# Mutating a minibinder against a Rieske domain-containing protein

The target was a Rieske domain-containing protein, possibly a single domain of it.

Target sequence: MSDDEFARVLEAVLRDLRAQCSVQPDVREPEDDYPGVILWAPDGSGQGVYGEPDDRPGVRLAEVADQAQDWAVEALCAAGEPAVWPHCPEHPNTHPLNAIPIKGEAVWVCPRTGAVVARIGMLAPRRT

Starting minibinder, 63 residues: HLNLRLIRSRTFRAIRGGIDYKVDVFDFPDHLLFVRINVKTKRVARVLLFEQGRLILEIEIPQ

Structure prediction before any mutation:
């Protein structure tokens, strides 16, 4: 993968998975010409993540975060965990945060209030 | 009489299976509903319903 932007974007999202998700992907290169990576779940399923290049700042990072959220929900469900990632601090275990671009930044927001919770890549770690 | 609000819709490819899926996520009070749809056949493949973060219904539909 020669795409330095994708590598940075993916690392930010993987960091947020490490911060708050109880399941972690096995990140593998695809066996075909898919341009991104495959996130493998403990149940043996794989889901591609790429995010198309986009000149608008924050758009690709938000898209990759959204794709990773789809993976995380399925992986948490398969593991028998509450399938919510990231956790909304005001509404834990009801809805996940939404990944959106705002003013050139990719952020996690509460879908009920619109409040910005964190920049993507900067989620507060879970207490453990 | 419940209005489901679509909060996400994403298409992805199960790379090793070669099947394209669309996942729609709806919310309504204290619930999240995930619907996975086979893009080619337009048939529902999986439904997950959560109440306050707890899985209360899981349906897998044979393709």
């Amino acid at each position: 993968m020669s795409d330095d932007e994708f590598a940075r974007v993916l690392e930010a999202v993987l960091r947020d998975l490490r911060a708050q998700c109880s399941v972690q992907p096995d990140v593998r290169e695809p066996e075909d010409d898919y341009p991104g990576v495959i996130l493998w779940a403990p149940d043996g399923s794989g889901q591609g993540v790429y995010g198309e290049p986009d000149d608008r700042p924050g758009v690709r990072l938000a898209e990759v975060a959204d794709q990773a959220q789809d993976w995380a929900v399925e992986a948490l469900c398969a593991a028998g965990e509450p399938a919510v990632w990231p956790h909304c601090p005001e509404h834990p275990n009801t809805h996940p945060l939404n990944a959106i671009p705002i003013k050139g930044e990719a952020v996690w927001v509460c879908p009920r209030t619109g409040a910005v919770v964190a920049r993507i890549g900067m989620l507060a770690p879970r207490r453990t | 009489h419940l209005n489901l609000r679509l909060i996400r819709s994403r298409t992805f490819r199960a790379i090793r299976g070669g099947i394209d899926y669309k996942v729609d996520v709806f919310d309504f009070p204290d619930h999240l509903l995930f619907v996975r749809i086979n893009v080619k056949t337009k048939r529902v493949a999986r439904v997950l319903l959560f109440e306050q973060g707890r899985l209360i219904l899981e349906i897998e539909i044979p393709q």

The target site comprised a helical face from D66 to C77, a strand from S45 to G48 with W40 nearby, and loops carrying D32, D43, A83 and T94. Nothing was measured: all structures were computed, and each effect on binding was judged from a prediction model's assessment of the interface.

## Design 1: F12->N and L32->I

The starting binder, the initial working design, had no reliable docked position, so its residues had no assignable contacts. F12->N put an amide in its strand 1, and L32->I changed side-chain branching in strand 3. Predicted binding was about the same, and the pair was not kept. Placement remained uncertain.

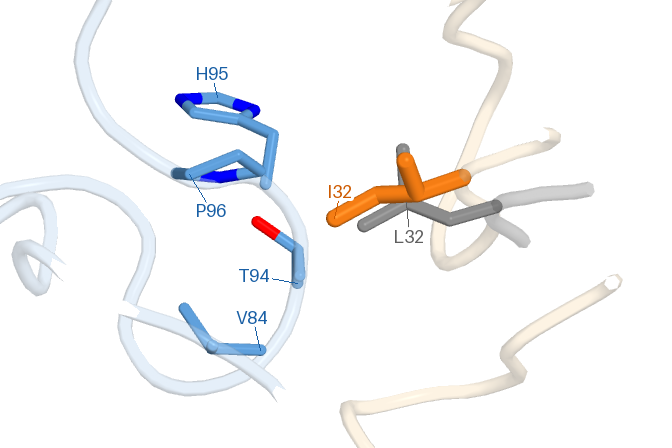
Binder L32->I is shown with the old side chain gray, the new one orange, and target V84, T94, H95 and P96 blue. The close-ups each come from a single predicted structure, whose polar contacts are dashed; a bond that most other predictions lack is treated as absent in the text.

## Design 2: F12->H and N38->D

F12->H gave binder strand 1 a polar ring, while N38->D added an acid to strand 3. The pair was predicted to be harmless but no improvement, and was set aside. This variant did settle on the target: H12 lay against target Q67 and D70 and hydrogen-bonded to D70, while D38 had no lasting contact.

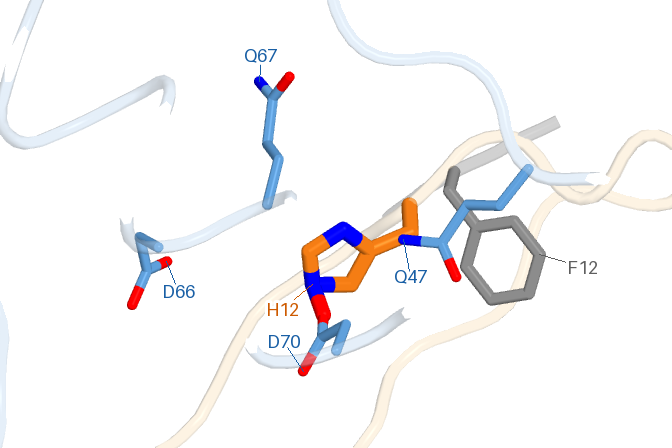
Binder F12->H appears with target Q47, D66, Q67 and D70.

## Design 3: I15->F and R16->K

In binder strand 1, I15->F enlarged a hydrophobic side chain and R16->K exchanged one positive group for another. They were expected neither to help nor to hurt, and were dropped. No dependable binding mode emerged.

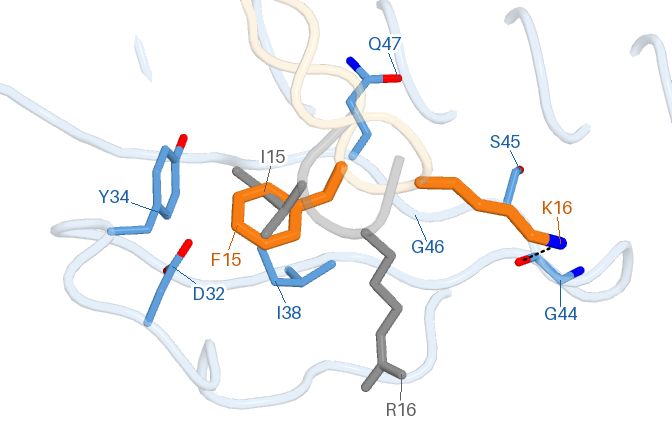
Binder I15->F and R16->K are drawn with target D32, Y34, I38 and G44 to Q47.

## Design 4: R10->K and L55->F

R10->K kept the charge in binder strand 1, and L55->F placed a ring in strand 5. Predicted binding was weaker, so neither was retained. With the docking unresolved, contacts offered no explanation.

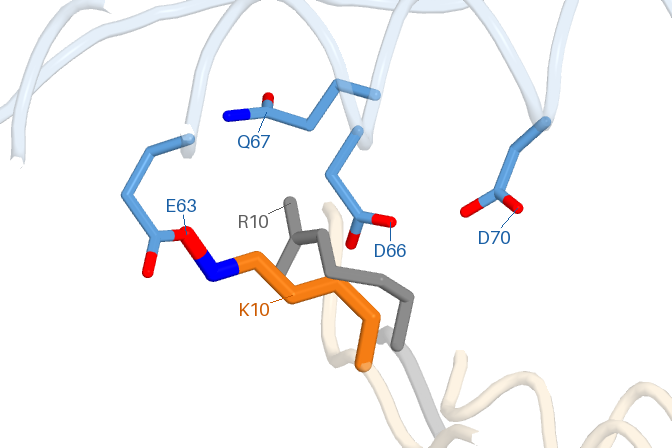
Binder R10->K is shown near target E63, D66, Q67 and D70.

## Design 5: F50->L and G53->F

F50->L removed a ring from binder strand 4, and G53->F added one to the following loop. By the score, this was about level with the working design, which stayed. The binder still lacked a definite position.

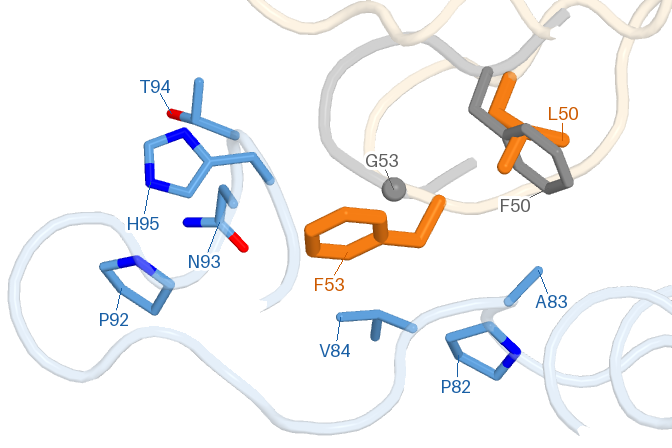
Binder G53->F and F50->L appear with target P82 to V84 and P92 to H95.

## Design 6: R8->L and F34->Y

Binder strand 1 lost a positive charge through R8->L, and strand 3 gained a hydroxyl through F34->Y. The combination was predicted to be harmful and was discarded. There was no trustworthy complex from which to infer why.

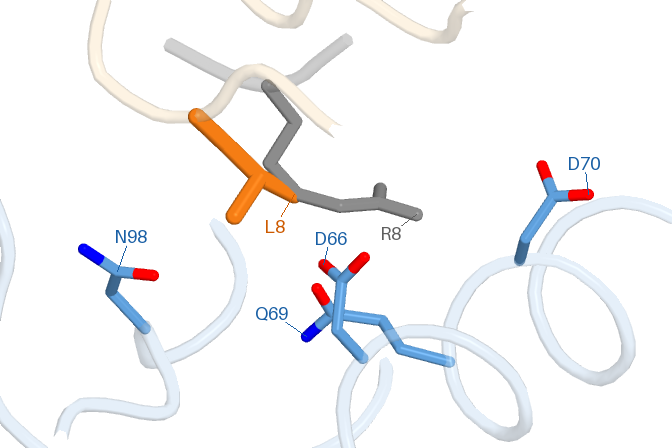
Binder R8->L is drawn beside target D66, Q69, D70 and N98.

## Design 7: F34->G and F50->Y

F34->G stripped a side chain from binder strand 3, while F50->Y made a strand 4 ring more polar. Predicted binding hardly moved, and the working design stood. The docking stayed uncertain, so this said little about either ring's value.

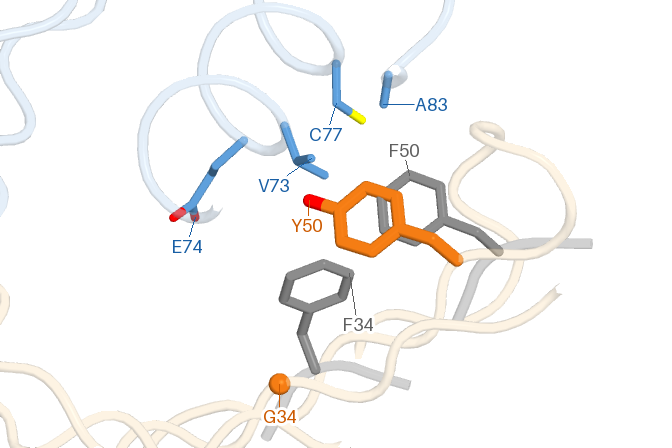
Binder F50->Y and F34->G appear with target V73, E74, C77 and A83, with the old binder overlaid on the new pose.

## Design 8: F28->M and F34->A

F28->M in binder strand 2 and F34->A in strand 3 each removed a ring. Together they were expected to hurt and were not adopted. No settled interface was available to explain the decline.

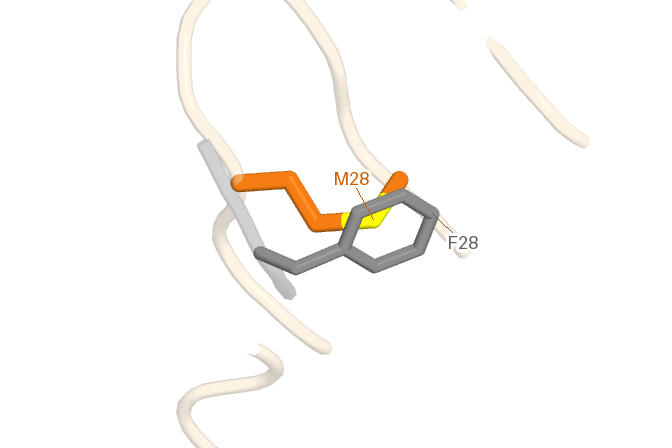
Binder F28->M is shown with no target residue near enough to draw.

## Design 9: R10->K and G53->Y

R10->K in binder strand 1 was paired with G53->Y, which put a bulky ring in the loop. The result was inferior by the score and was left behind. Its placement, and therefore the cause, remained unclear.

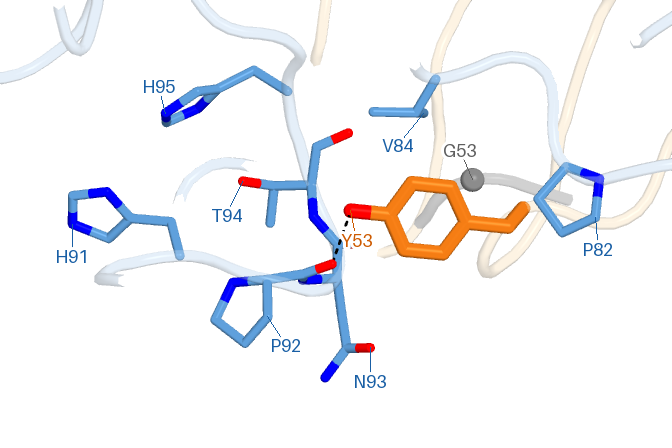
Binder G53->Y is drawn with target P82, V84 and H91 to H95.

## Design 10: A14->T and L48->M

A14->T gave binder strand 1 a branched polar residue, and L48->M gave strand 4 a more flexible hydrophobic one. Predicted binding was essentially unchanged, leaving the starting sequence as the working design. The model again found no firm docking.

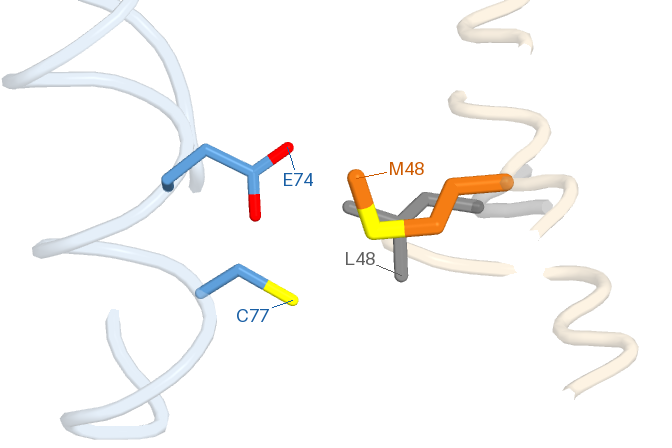
Binder L48->M appears beside target E74 and C77.

## Design 11: N38->D and I59->E

N38->D in binder strand 3 and I59->E in strand 5 each introduced a negative charge. Predicted binding was far stronger, and this became the working design.

The binder now had a defined position, with strand 1 paired against the target strand around G48. Neither new acid held a lasting target contact, so the benefit was probably indirect, perhaps through the fold or charge balance of this arginine-rich binder. D38 had also accompanied a defined position in design 2, without a gain, but neither mutation was tested alone.

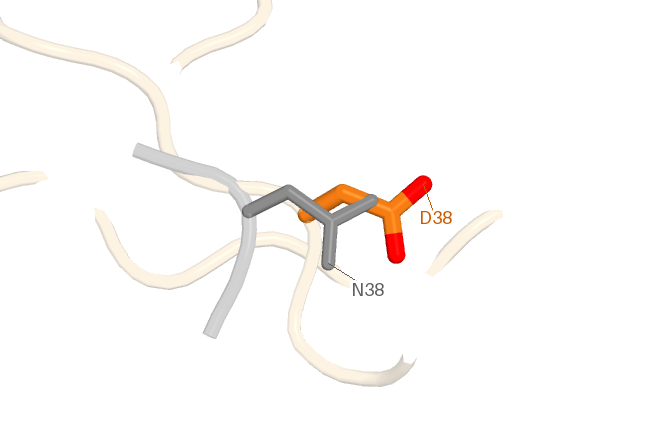
Binder N38->D is shown with the old binder overlaid on the new pose and no target residue close enough to draw.

## Design 12: Q52->T and G53->Y

Q52->T and G53->Y altered the binder loop, where Q52 had grazed target N93 and T94, and G53 had shared a backbone hydrogen bond with target A83. The pair was predicted to diminish binding sharply and was rejected. The defined docking disappeared. The loop may have needed glycine's backbone freedom, though the loss of Q52 could also have been responsible.

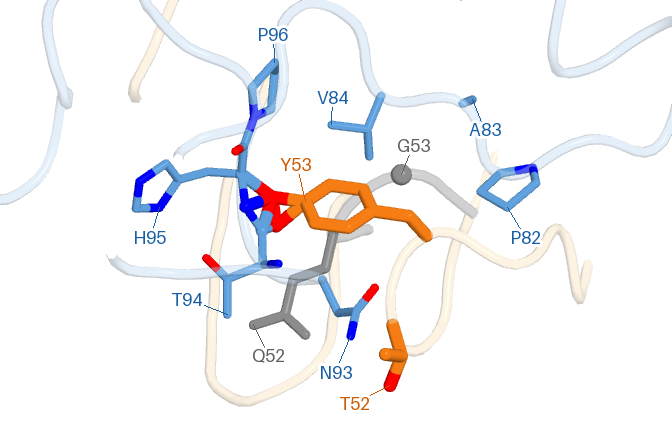
Binder G53->Y and Q52->T are drawn with target P82 to V84 and N93 to P96.

## Design 13: R13->Q and Q52->M

R13->Q removed a charge from binder strand 1, and Q52->M replaced the loop amide that brushed target N93 and T94. R13 had formed a salt bridge with target D32, rested on Y34 and made a backbone hydrogen bond with G48. Predicted binding was much weaker, and the working design stayed. The variant could not be placed reliably. Glutamine's inability to form the salt bridge was a plausible cause, although Q52->M may have contributed.

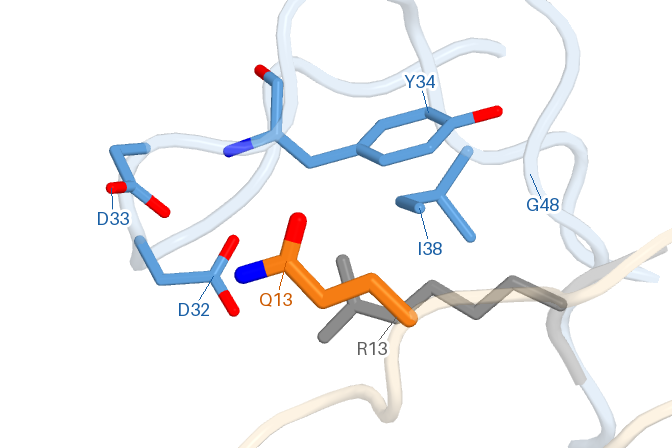
Binder R13->Q appears with target D32, D33, Y34, I38 and G48, with the variant overlaid on the earlier pose.

## Design 14: F12->I and E59->I

F12->I replaced the binder ring that lay against target Q47 and D70. E59->I restored the original strand 5 residue where glutamate had no persistent contact. This design was far inferior by the score and was not kept.

I12 touched only target Q47, and the binder shifted. Binder R5 gained a hydrogen bond to the target P111 backbone, and binder R8 met target D66 and hydrogen-bonded to Q69. However, binder R10 left target D70, and binder R13 and R16 lost their salt bridges to target D32 and D43. These losses probably outweighed the gains, and either mutation could have caused the shift.

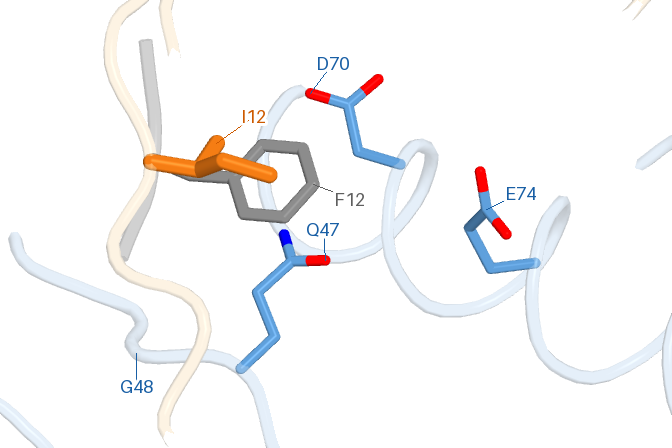
Binder F12->I is shown among target Q47, G48, D70 and E74.

## Design 15: F12->T and G53->W

F12->T shrank the binder residue touching target Q47 and D70, while G53->W enlarged the one bonded to the target A83 backbone. They were expected to hurt greatly and were dropped.

T12 kept target Q47 and hydrogen-bonded to the G48 backbone, but lost D70. W53 retained the A83 bond and lay against target V73, V84, H95 and P96. The added contacts apparently failed to offset a cost, possibly the missing D70 contact or strain in the loop.

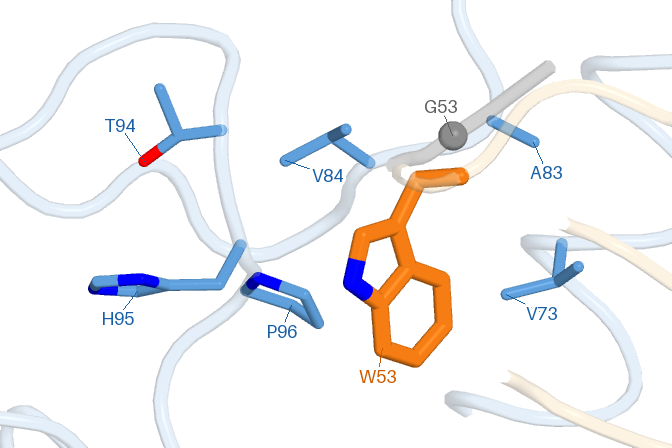
Binder G53->W appears with target V73, A83, V84 and T94 to P96.

## Design 16: F12->N and D24->E

F12->N substituted an amide for the binder ring on target Q47 and D70. D24->E lengthened a strand 2 acid that had no stable target contact. The pair was predicted to boost binding, and both mutations entered the working design.

N12 stayed against target Q47 and hydrogen-bonded to D70. E24 remained uninvolved, and binder R16 lost a hydrogen bond to target S45. A hydrogen-bond donor may have suited the D70 carboxylate better than a phenyl ring, whereas isoleucine and threonine had not reached it. Still, D24->E may have shared the credit. Asparagine and histidine had brought no gain in designs 1 and 2, suggesting that any benefit depended on the rest of the binder.

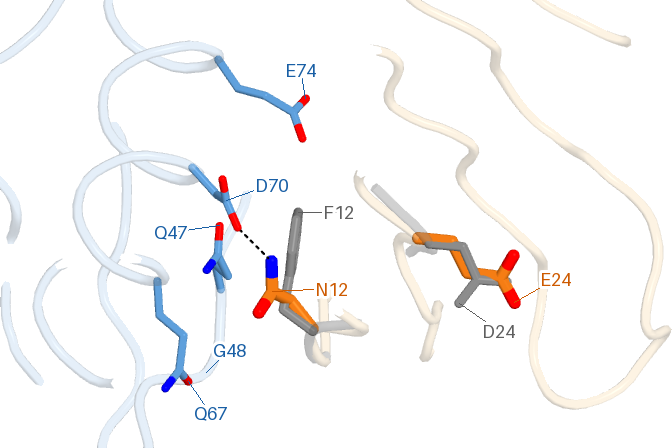
Binder F12->N and D24->E are drawn with target Q47, G48, Q67, D70 and E74.

## Design 17: R10->H and R16->S

R10->H and R16->S removed arginines from binder strand 1. R10 had lain against target D66 and formed a salt bridge with D70, while R16 had paired with target D43 and touched S45. The mutations were predicted to be very harmful and were rejected.

H10 still touched target D66 and D70, but a hydrogen bond replaced the salt bridge, and S16 held no contact. Binder L32 gained target P96, while binder V25 lost target D70. Reduced charge pairing with this acidic surface was the likely cause, though the two effects could not be separated.

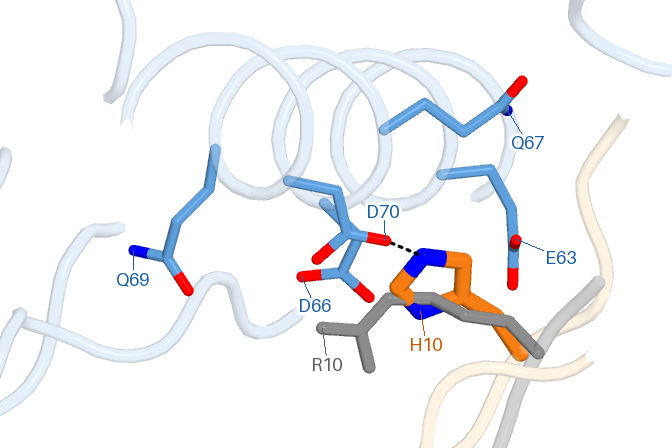
Binder R10->H is shown with target E63, D66, Q67, Q69 and D70.

## The final design and what the target favored

Design 16 was the best overall, carrying F12->N, D24->E, N38->D and I59->E. Its interface was modelled with confidence, and its predicted binding was far stronger than at the start.

Final sequence: HLNLRLIRSRTNRAIRGGIDYKVEVFDFPDHLLFVRIDVKTKRVARVLLFEQGRLILEEEIPQ

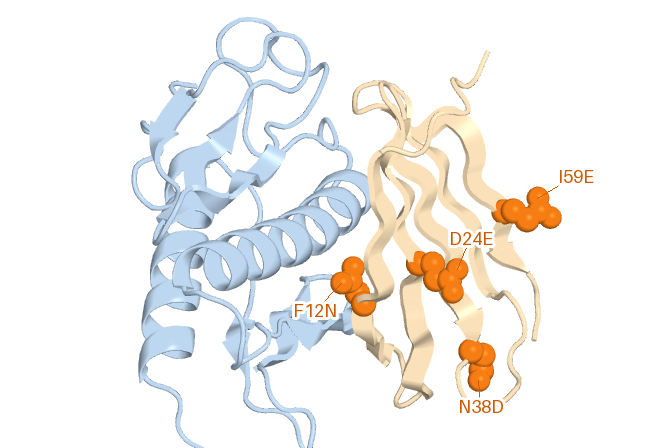
The whole final complex shows the target in pale blue, the binder in pale orange and side chains that differ from the start as orange spheres.

The predictions favored a binder strand that paired with the target backbone, through binder R13 to target G48 and binder I15 to target G46, with I15 also resting on target W40. Long positive side chains matched the surrounding acids: binder R8, R10, R13, R16 and R36 formed salt bridges with target D66, D70, D32, D43 and E74, respectively. At binder position 12, the best design used a small amide that reached target D70.

Hydrophobic binder residues covered the target helix, with V25 on D70, L32 on V73, F34 on D70, V73 and E74, F50 on V73, C77 and nearby A83, and L55 on C77. In the binder loop, Q52 touched target T94 and G53 bonded to the target A83 backbone. Acids at binder positions 38 and 59 were favored together despite having no steady target contact.

All the evidence came from paired mutations. Within that limit, the predictions argued against trading the strand 1 arginines for neutral residues, placing isoleucine or threonine at position 12, reverting E59, replacing Q52, or putting a bulky ring at G53.